Mutating a minibinder against a SnoaL-like protein

The target is a SnoaL-like domain-containing protein from Pucciniales.

Target sequence: MENPVTDVENVIRSLTEPNKASTMGMNVEKYFTEDAVLYHPFFRVTGRGGIKGIYKTLRMGTIDQKIEFHAVMFNEDKTQVTVDLTEHMNARGVPQQSGRVGLRLIVRLHLIHDTDGKYRVTKQEDNFSSDSAAIGLPVMPGLSSMVRVMKMLSGLYIGGLGNFFLSRGWFGQ

Starting binder sequence: MSPEEKAAIALYEVFELFDNDGDDFEDIANKLKKELKDIYKETSDDDKELKALIIWLIRVLENLKEERRKQ

In silico complex, binder last:
């Protein structure tokens, strides 16, 4: 991103709102450093490949994502940003009238000013709101299914299918 | 293979399908849906969690097909 103050909202939308997983993957390549890390309450990954896997997993479980921004706050040198947002979404495979939920997140991004003059994310930290129906996970039905998915794929890892789908980008490296 | 192992393989294939932008998307989705229905029939009625996961995967495939048609 050329200017984090003007760009960060569109960067976050470009990682979450696209309908195609391939588009989300391209935006991970564009905006994250090669060695970037993502810390989430349920997942921790290193590298663009793992980060693409996380966003693809989110897309598998949810549809019609829209981001509502409440506040965007920067440190003095614009290398750390705190974003207060709500993700609005439906669980995939659930009737949309009864499945629309909002997930309030505090997202911390650590940025570097890269050698090509662009800012890139080197660390993302996702934090659930302290009023957290979201910590209970029943408000995000697709997430429960994804936890089940990851457990099953981990069981098959010994059988040669490789790591669970969150590591897909690592095989492509 | 057990129904659990078959379902996990099918799940991996559904996950791979999300990257498929090709003309064979619909054929692969339909094949996976049929495989999941067969796995459902093989799964014991006592294994309610696995049956629920299989049903959810079938619904994911149906929803993904509909989403791609609207694009």
């Amino acid at each position: 991103m050329e200017n984090p103050v003007t760009d960060v909202e569109n960067v976050i939308r470009s990682l979450t709102e696209p309908n195609k997983a391939s588009t989300m993957g391209m935006n991970v390549e564009k905006y994250f450093t090669e060695d970037a890390v993502l810390y989430h309450p349920f997942f921790r990954v290193t590298g663009r490949g793992g980060i693409k896997g996380i966003y693809k997993t989110l897309r598998m479980g949810t549809i019609d994502q829209k981001i509502e921004f409440h506040a965007v706050m920067f440190n003095e040198d614009k290398t750390q940003v705190t974003v207060d947002l709500t993700e609005h979404m439906n669980a995939r495979g659930v009737p949309q009238q009864s499945g629309r939920v909002g997930l309030r997140l505090i997202v911390r991004l650590h940025l570097i000013h890269d050698t090509d003059g662009k800012y890139r994310v080197t660390k993302q930290e996702d934090n659930f709101s302290s009023d957290s129906a979201a910590i209970g996970l029943p408000v995000m039905p697709g997430l429960s299914s994804m936890v089940r998915v990851m457990k099953m794929l981990s069981g098959l890892y010994i059988g040669g299918l490789g790591n669970f789908f969150l590591s897909r980008g690592w095989f492509g490296q | 293979m057990s129904p659990e192992e078959k379902a996990a393989i099918a799940l991996y294939e559904v996950f791979e399908l999300f990257d498929n932008d090709g003309d064979d998307f619909e054929d692969i989705a339909n094949k996976l849906k049929k495989e999941l229905k067969d796995i459902y029939k093989e799964t014991s009625d006592d294994d309610k969690e696995l049956k629920a996961l299989i049903i959810w995967l079938i619904r994911v495939l149906e929803n993904l097909k509909e989403e791609r048609r609207k694009q």

Every structure described here, and every gain, loss or lack of change, is a computational estimate rather than a measurement.

1. The binder's last residue, Q71, sits in a loop and only grazes target N19. What does Q71->E do? Prediction: The mutation is beneficial. E71 forms a salt bridge with target K20, so the gain probably comes from giving that lysine an opposite charge. This variant becomes the incumbent, the design on which further mutations are made and against which they are judged.

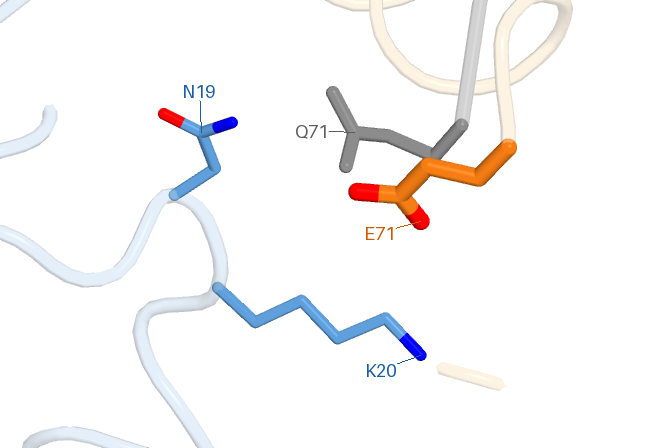
Q71->E near target N19 and K20, with the old side chain gray, the new one orange and target residues blue. Here and below, any dashes link polar atoms that lie close in one sampled model; the description keeps to bonds found in a majority of the models.

2. In binder helix 1, E16 makes a salt bridge with target K56. How does E16->Y fare? Prediction: The variant ranks far lower than the incumbent. The binder can no longer be placed reliably, so its new contacts are unknown. Losing the charge pair is a plausible cause.

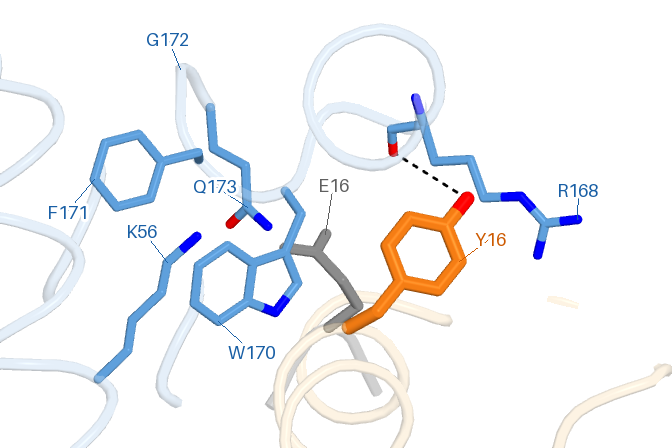
E16->Y, with target K56, R168 and W170.

3. Binder E71 now pairs with target K20. What follows from E71->N? Prediction: The effect is negative. N71 holds no lasting contact and the pose moves, parting binder F15, F18 and W56 from target M60, R59 and G93, respectively. Both amides trail glutamate here, which suggests that the charge matters.

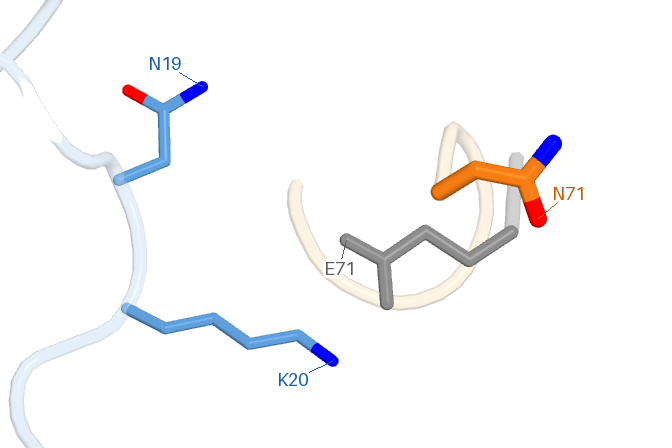
E71->N, with target N19 and K20.

4. Binder D47 lies in a loop, with no consistent partner on the target. Does D47->T matter? Prediction: The mutation is neutral, and the incumbent stays. T47 finds no partner either, which may be why. Elsewhere, binder Y12 meets target F164 and binder E67 meets target N19, without evident benefit.

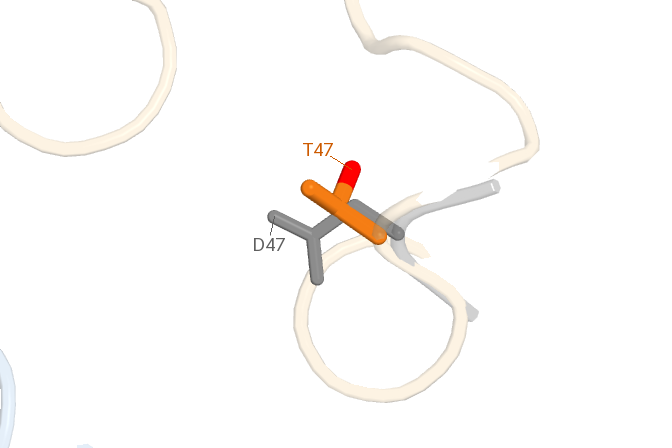
D47->T, with the old binder overlaid on the new pose and no target residue near enough to draw.

5. In binder helix 3, L53 brushes target S145. What should we expect of L53->Q? Prediction: The variant is inferior by the score. In an altered pose, binder Q53 and L57 lie against target M152 and binder W56 reaches target R148, while binder F15 leaves target M60. A polar side chain may seat this helix less well than leucine.

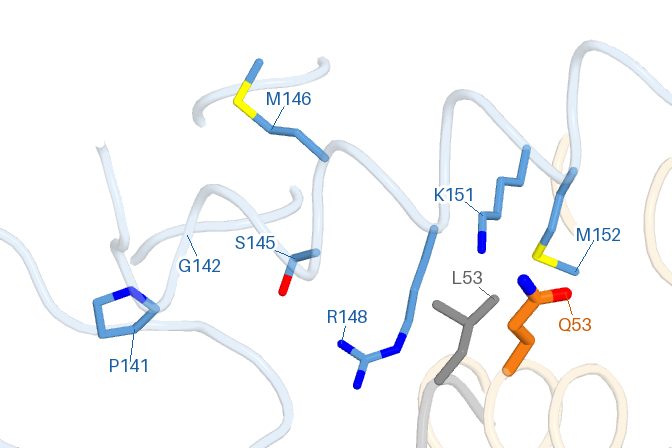
L53->Q, with target S145, M146, R148 and M152.

6. Return to binder E16 and its salt bridge with target K56. What about E16->L? Prediction: The mutation is strongly deleterious, and no trustworthy pose emerges. Aliphatic and aromatic replacements fare alike, pointing to the missing carboxylate as the likely problem.

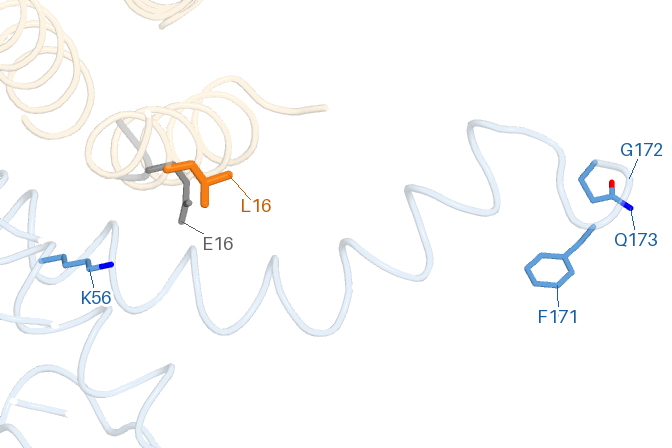
E16->L, with target K56, F171, G172 and Q173.

7. R59, in binder helix 3, rests against G93 in a target loop. Where does R59->Y rank? Prediction: It ranks far lower. The modelled complex is too uncertain to show contacts, though a rigid ring may fit poorly against this loop.

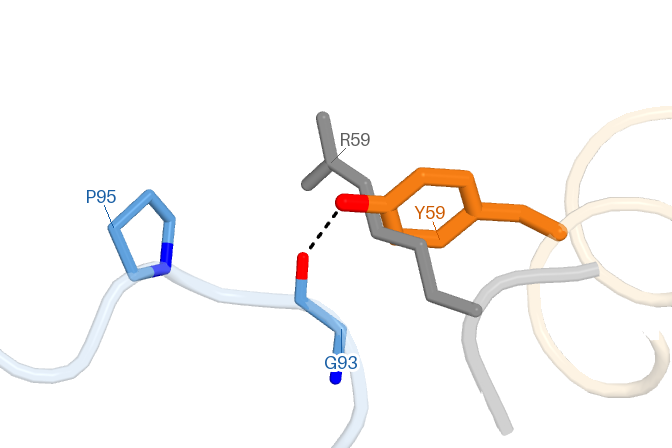
R59->Y, with target G93 and P95.

8. Take the same contact between binder R59 and target G93. What happens with R59->N? Prediction: The ranking is essentially unchanged, so the incumbent keeps R59. N59 still touches target G93 and adds a hydrogen bond to its backbone. A positive charge therefore seems unnecessary here.

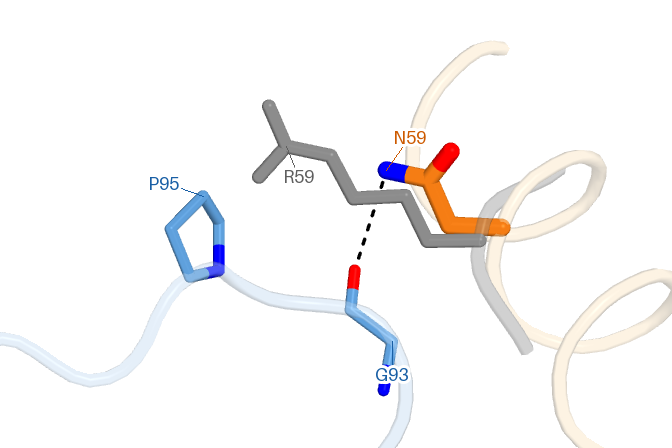
R59->N, with target G93 and P95.

9. Early in binder helix 1, E4 makes glancing contact with target M152. What comes of shortening it with E4->D? Prediction: Computed affinity is lower. D4 gains a salt bridge with target R148, but binder F15 loses contact with target M60. That loss may outweigh the new charge pair, although the contacts do not settle the cause.

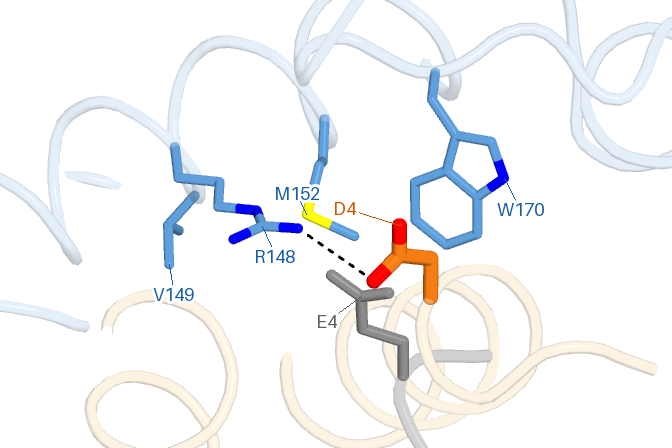
E4->D, with target R148, V149 and M152.

10. L11, in binder helix 1, leans on target M146. How does the larger side chain of L11->F do? Prediction: The variant is superior by the score and becomes the incumbent, keeping E71. F11 retains target M146 and also reaches M60 and V149. The ring probably fills this hydrophobic patch more completely.

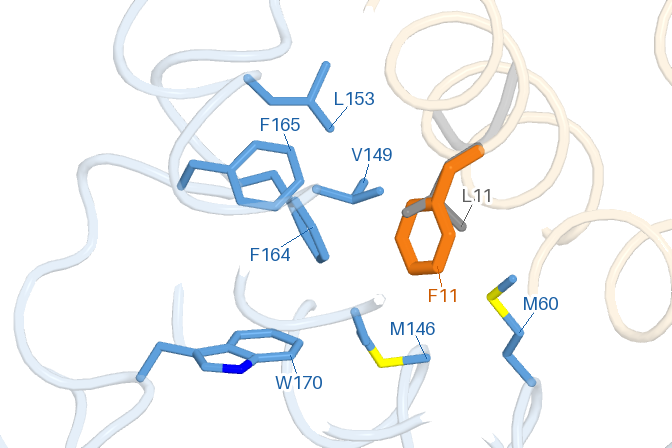
L11->F, with target M60, M146, V149 and W170.

11. Nearby, binder A8 sits against target V149 and L153. What is the effect of A8->W? Prediction: The effect is negative. W8 touches target V149 and M152, while binder F11 loses target M146. The incumbent's salt bridge from D47 to target R148 also goes, as does its backbone hydrogen bond from E49 to target S145. The indole may be too large to let its neighbours settle.

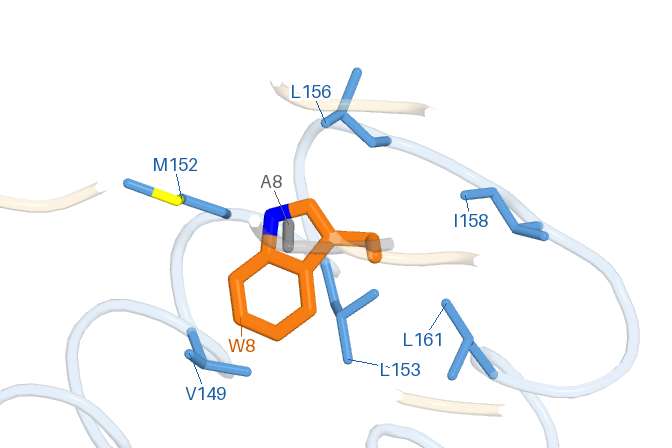
A8->W, with target V149, M152 and L153.

12. D19, in binder helix 1, both packs against target K56 and forms a salt bridge with it. How does D19->W compare? Prediction: Modelled affinity is much lower. W19 still lies against the lysine but cannot pair with its charge, and binder E16 loses its bridge too. Target K56 appears to need acidic partners.

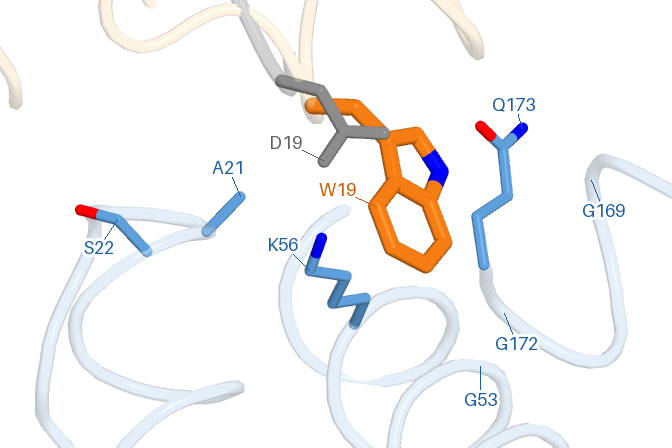
D19->W, with target A21, S22, G53 and K56.

13. On the same helix, binder F15 contacts target K56, T57 and M60. What does F15->K bring? Prediction: The variant is far inferior by the score. K15 touches the same residues, and contacts appear elsewhere, including binder I9 with target W170. However, binder E16, D21 and D47 lose their polar links to target K56, S22 and R148, respectively. A positive charge probably suits neither the target's methionine nor its lysine.

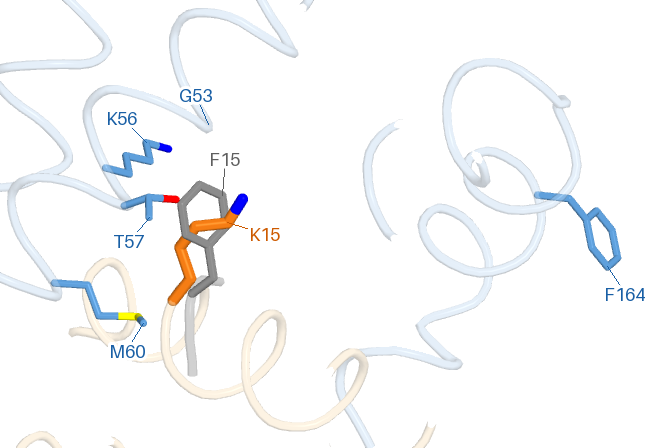
F15->K, with target K56, T57 and M60.

14. In the present incumbent, binder L53 nestles against target S145, M146 and V149. What of L53->K? Prediction: The mutation is deleterious. K53 lands near target R148 and the binder shifts. Its F15 gains target L153, but its E4 loses target R148, and its E4 and E5 both leave target M152. Charge repulsion and lost hydrophobic packing are the likely causes.

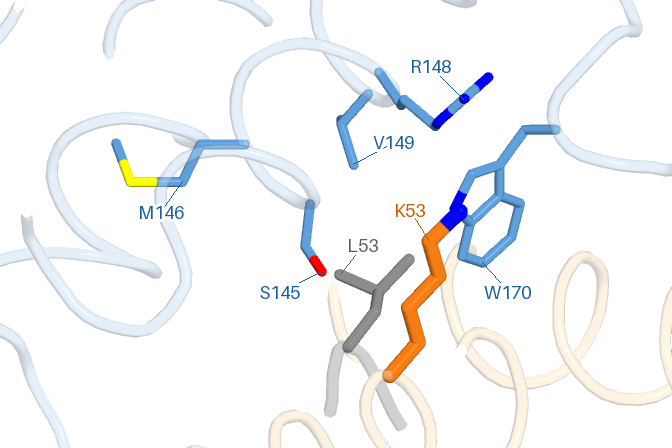
L53->K, with target S145, M146, R148 and V149.

15. E49, in binder helix 3, has a hydrogen bond to target S144 and a backbone hydrogen bond to target S145. Where does E49->H leave the design? Prediction: It ranks lower. H49 keeps no stable contact, and binder E4 and E5 lose their links to target R148 and M152, respectively. Glutamate may help anchor this end of the interface.

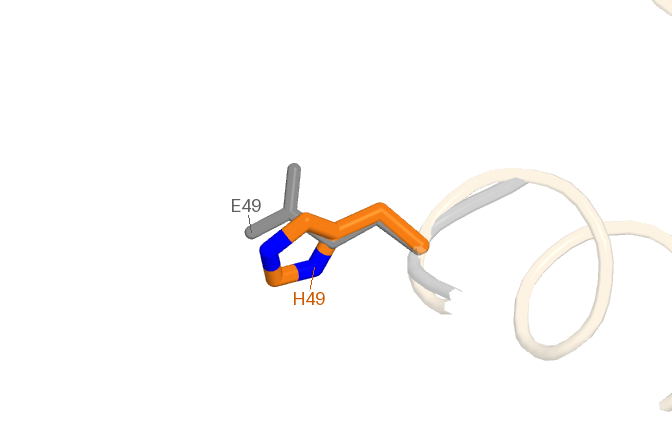
E49->H, with the old binder overlaid on the new pose and no target residue within drawing range.

16. Consider binder F15 again, set against target K56, T57 and M60. What does F15->W do? Prediction: Computed affinity is much higher, and this variant becomes the incumbent. W15 packs against target G53, K56, M60 and W170 and forms a hydrogen bond with target T57. The indole offers a broader aromatic face and an NH donor, and both may contribute.

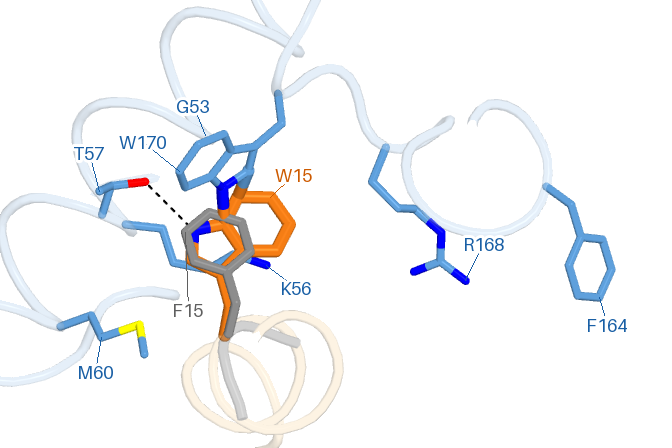
F15->W, with target G53, K56, T57, M60 and W170.

17. Y12, in binder helix 1, lies against target F165. How does Y12->R turn out? Prediction: The effect is neutral, and Y12 stays. R12 only skims target G159. Binder D19 gains target A21 and S22, while binder A8, L50 and A52 lose packing with target V149, S145 and P141, respectively. The contacts do not explain why these changes balance.

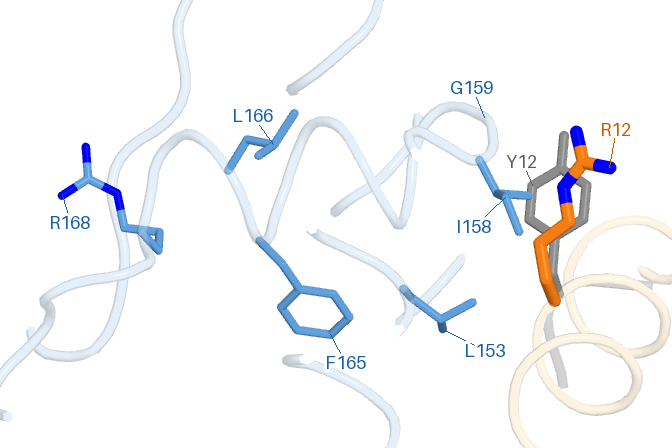
Y12->R, with target L153, G159 and F165.

The best design overall carries Q71->E, L11->F and F15->W. It ranks far higher than the starting binder, and its interface is predicted with confidence.

Final binder sequence: MSPEEKAAIAFYEVWELFDNDGDDFEDIANKLKKELKDIYKETSDDDKELKALIIWLIRVLENLKEERRKE

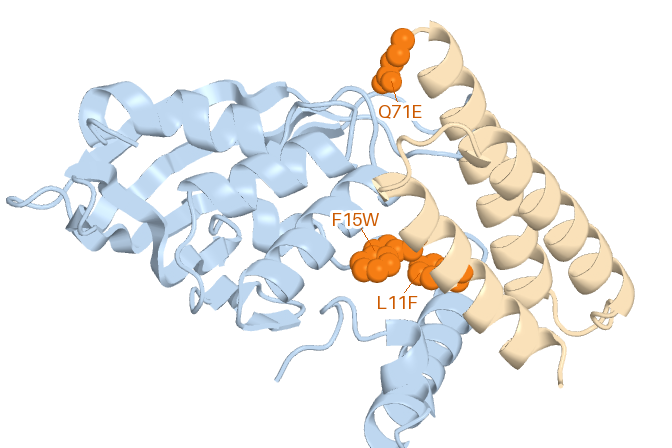
The final complex, with the target pale blue, the binder pale orange and side chains that differ from the start as orange spheres.

What, then, does this target want from a binder? The predictions favor aromatic side chains on helix 1 around target M60: phenylalanine at binder position 11, and tryptophan at 15, where it can also bond to target T57. Against the target helix bearing V149, they favor a small residue at binder position 8 and a hydrophobic one at 53. Binder F18 and W56 also pack against target M60, and binder N63 and E67 engage target R92, but no variant tests these positions.

Around that core, the predictions favor acidic binder residues: E16 and D19 for target K56, E71 for target K20, and E49 near target S144 and S145. At binder position 4, near target R148, glutamate is preferred to aspartate. Binder position 59 accepts arginine or asparagine, and position 12 accepts tyrosine or arginine.

The changes to avoid in the binder, as modelled, are removing those acids, placing lysine at 15, making 53 polar or positive, and putting bulky rings at 8 or 59. Added size is predicted to help where it extends hydrophobic packing and leaves the surrounding polar contacts intact.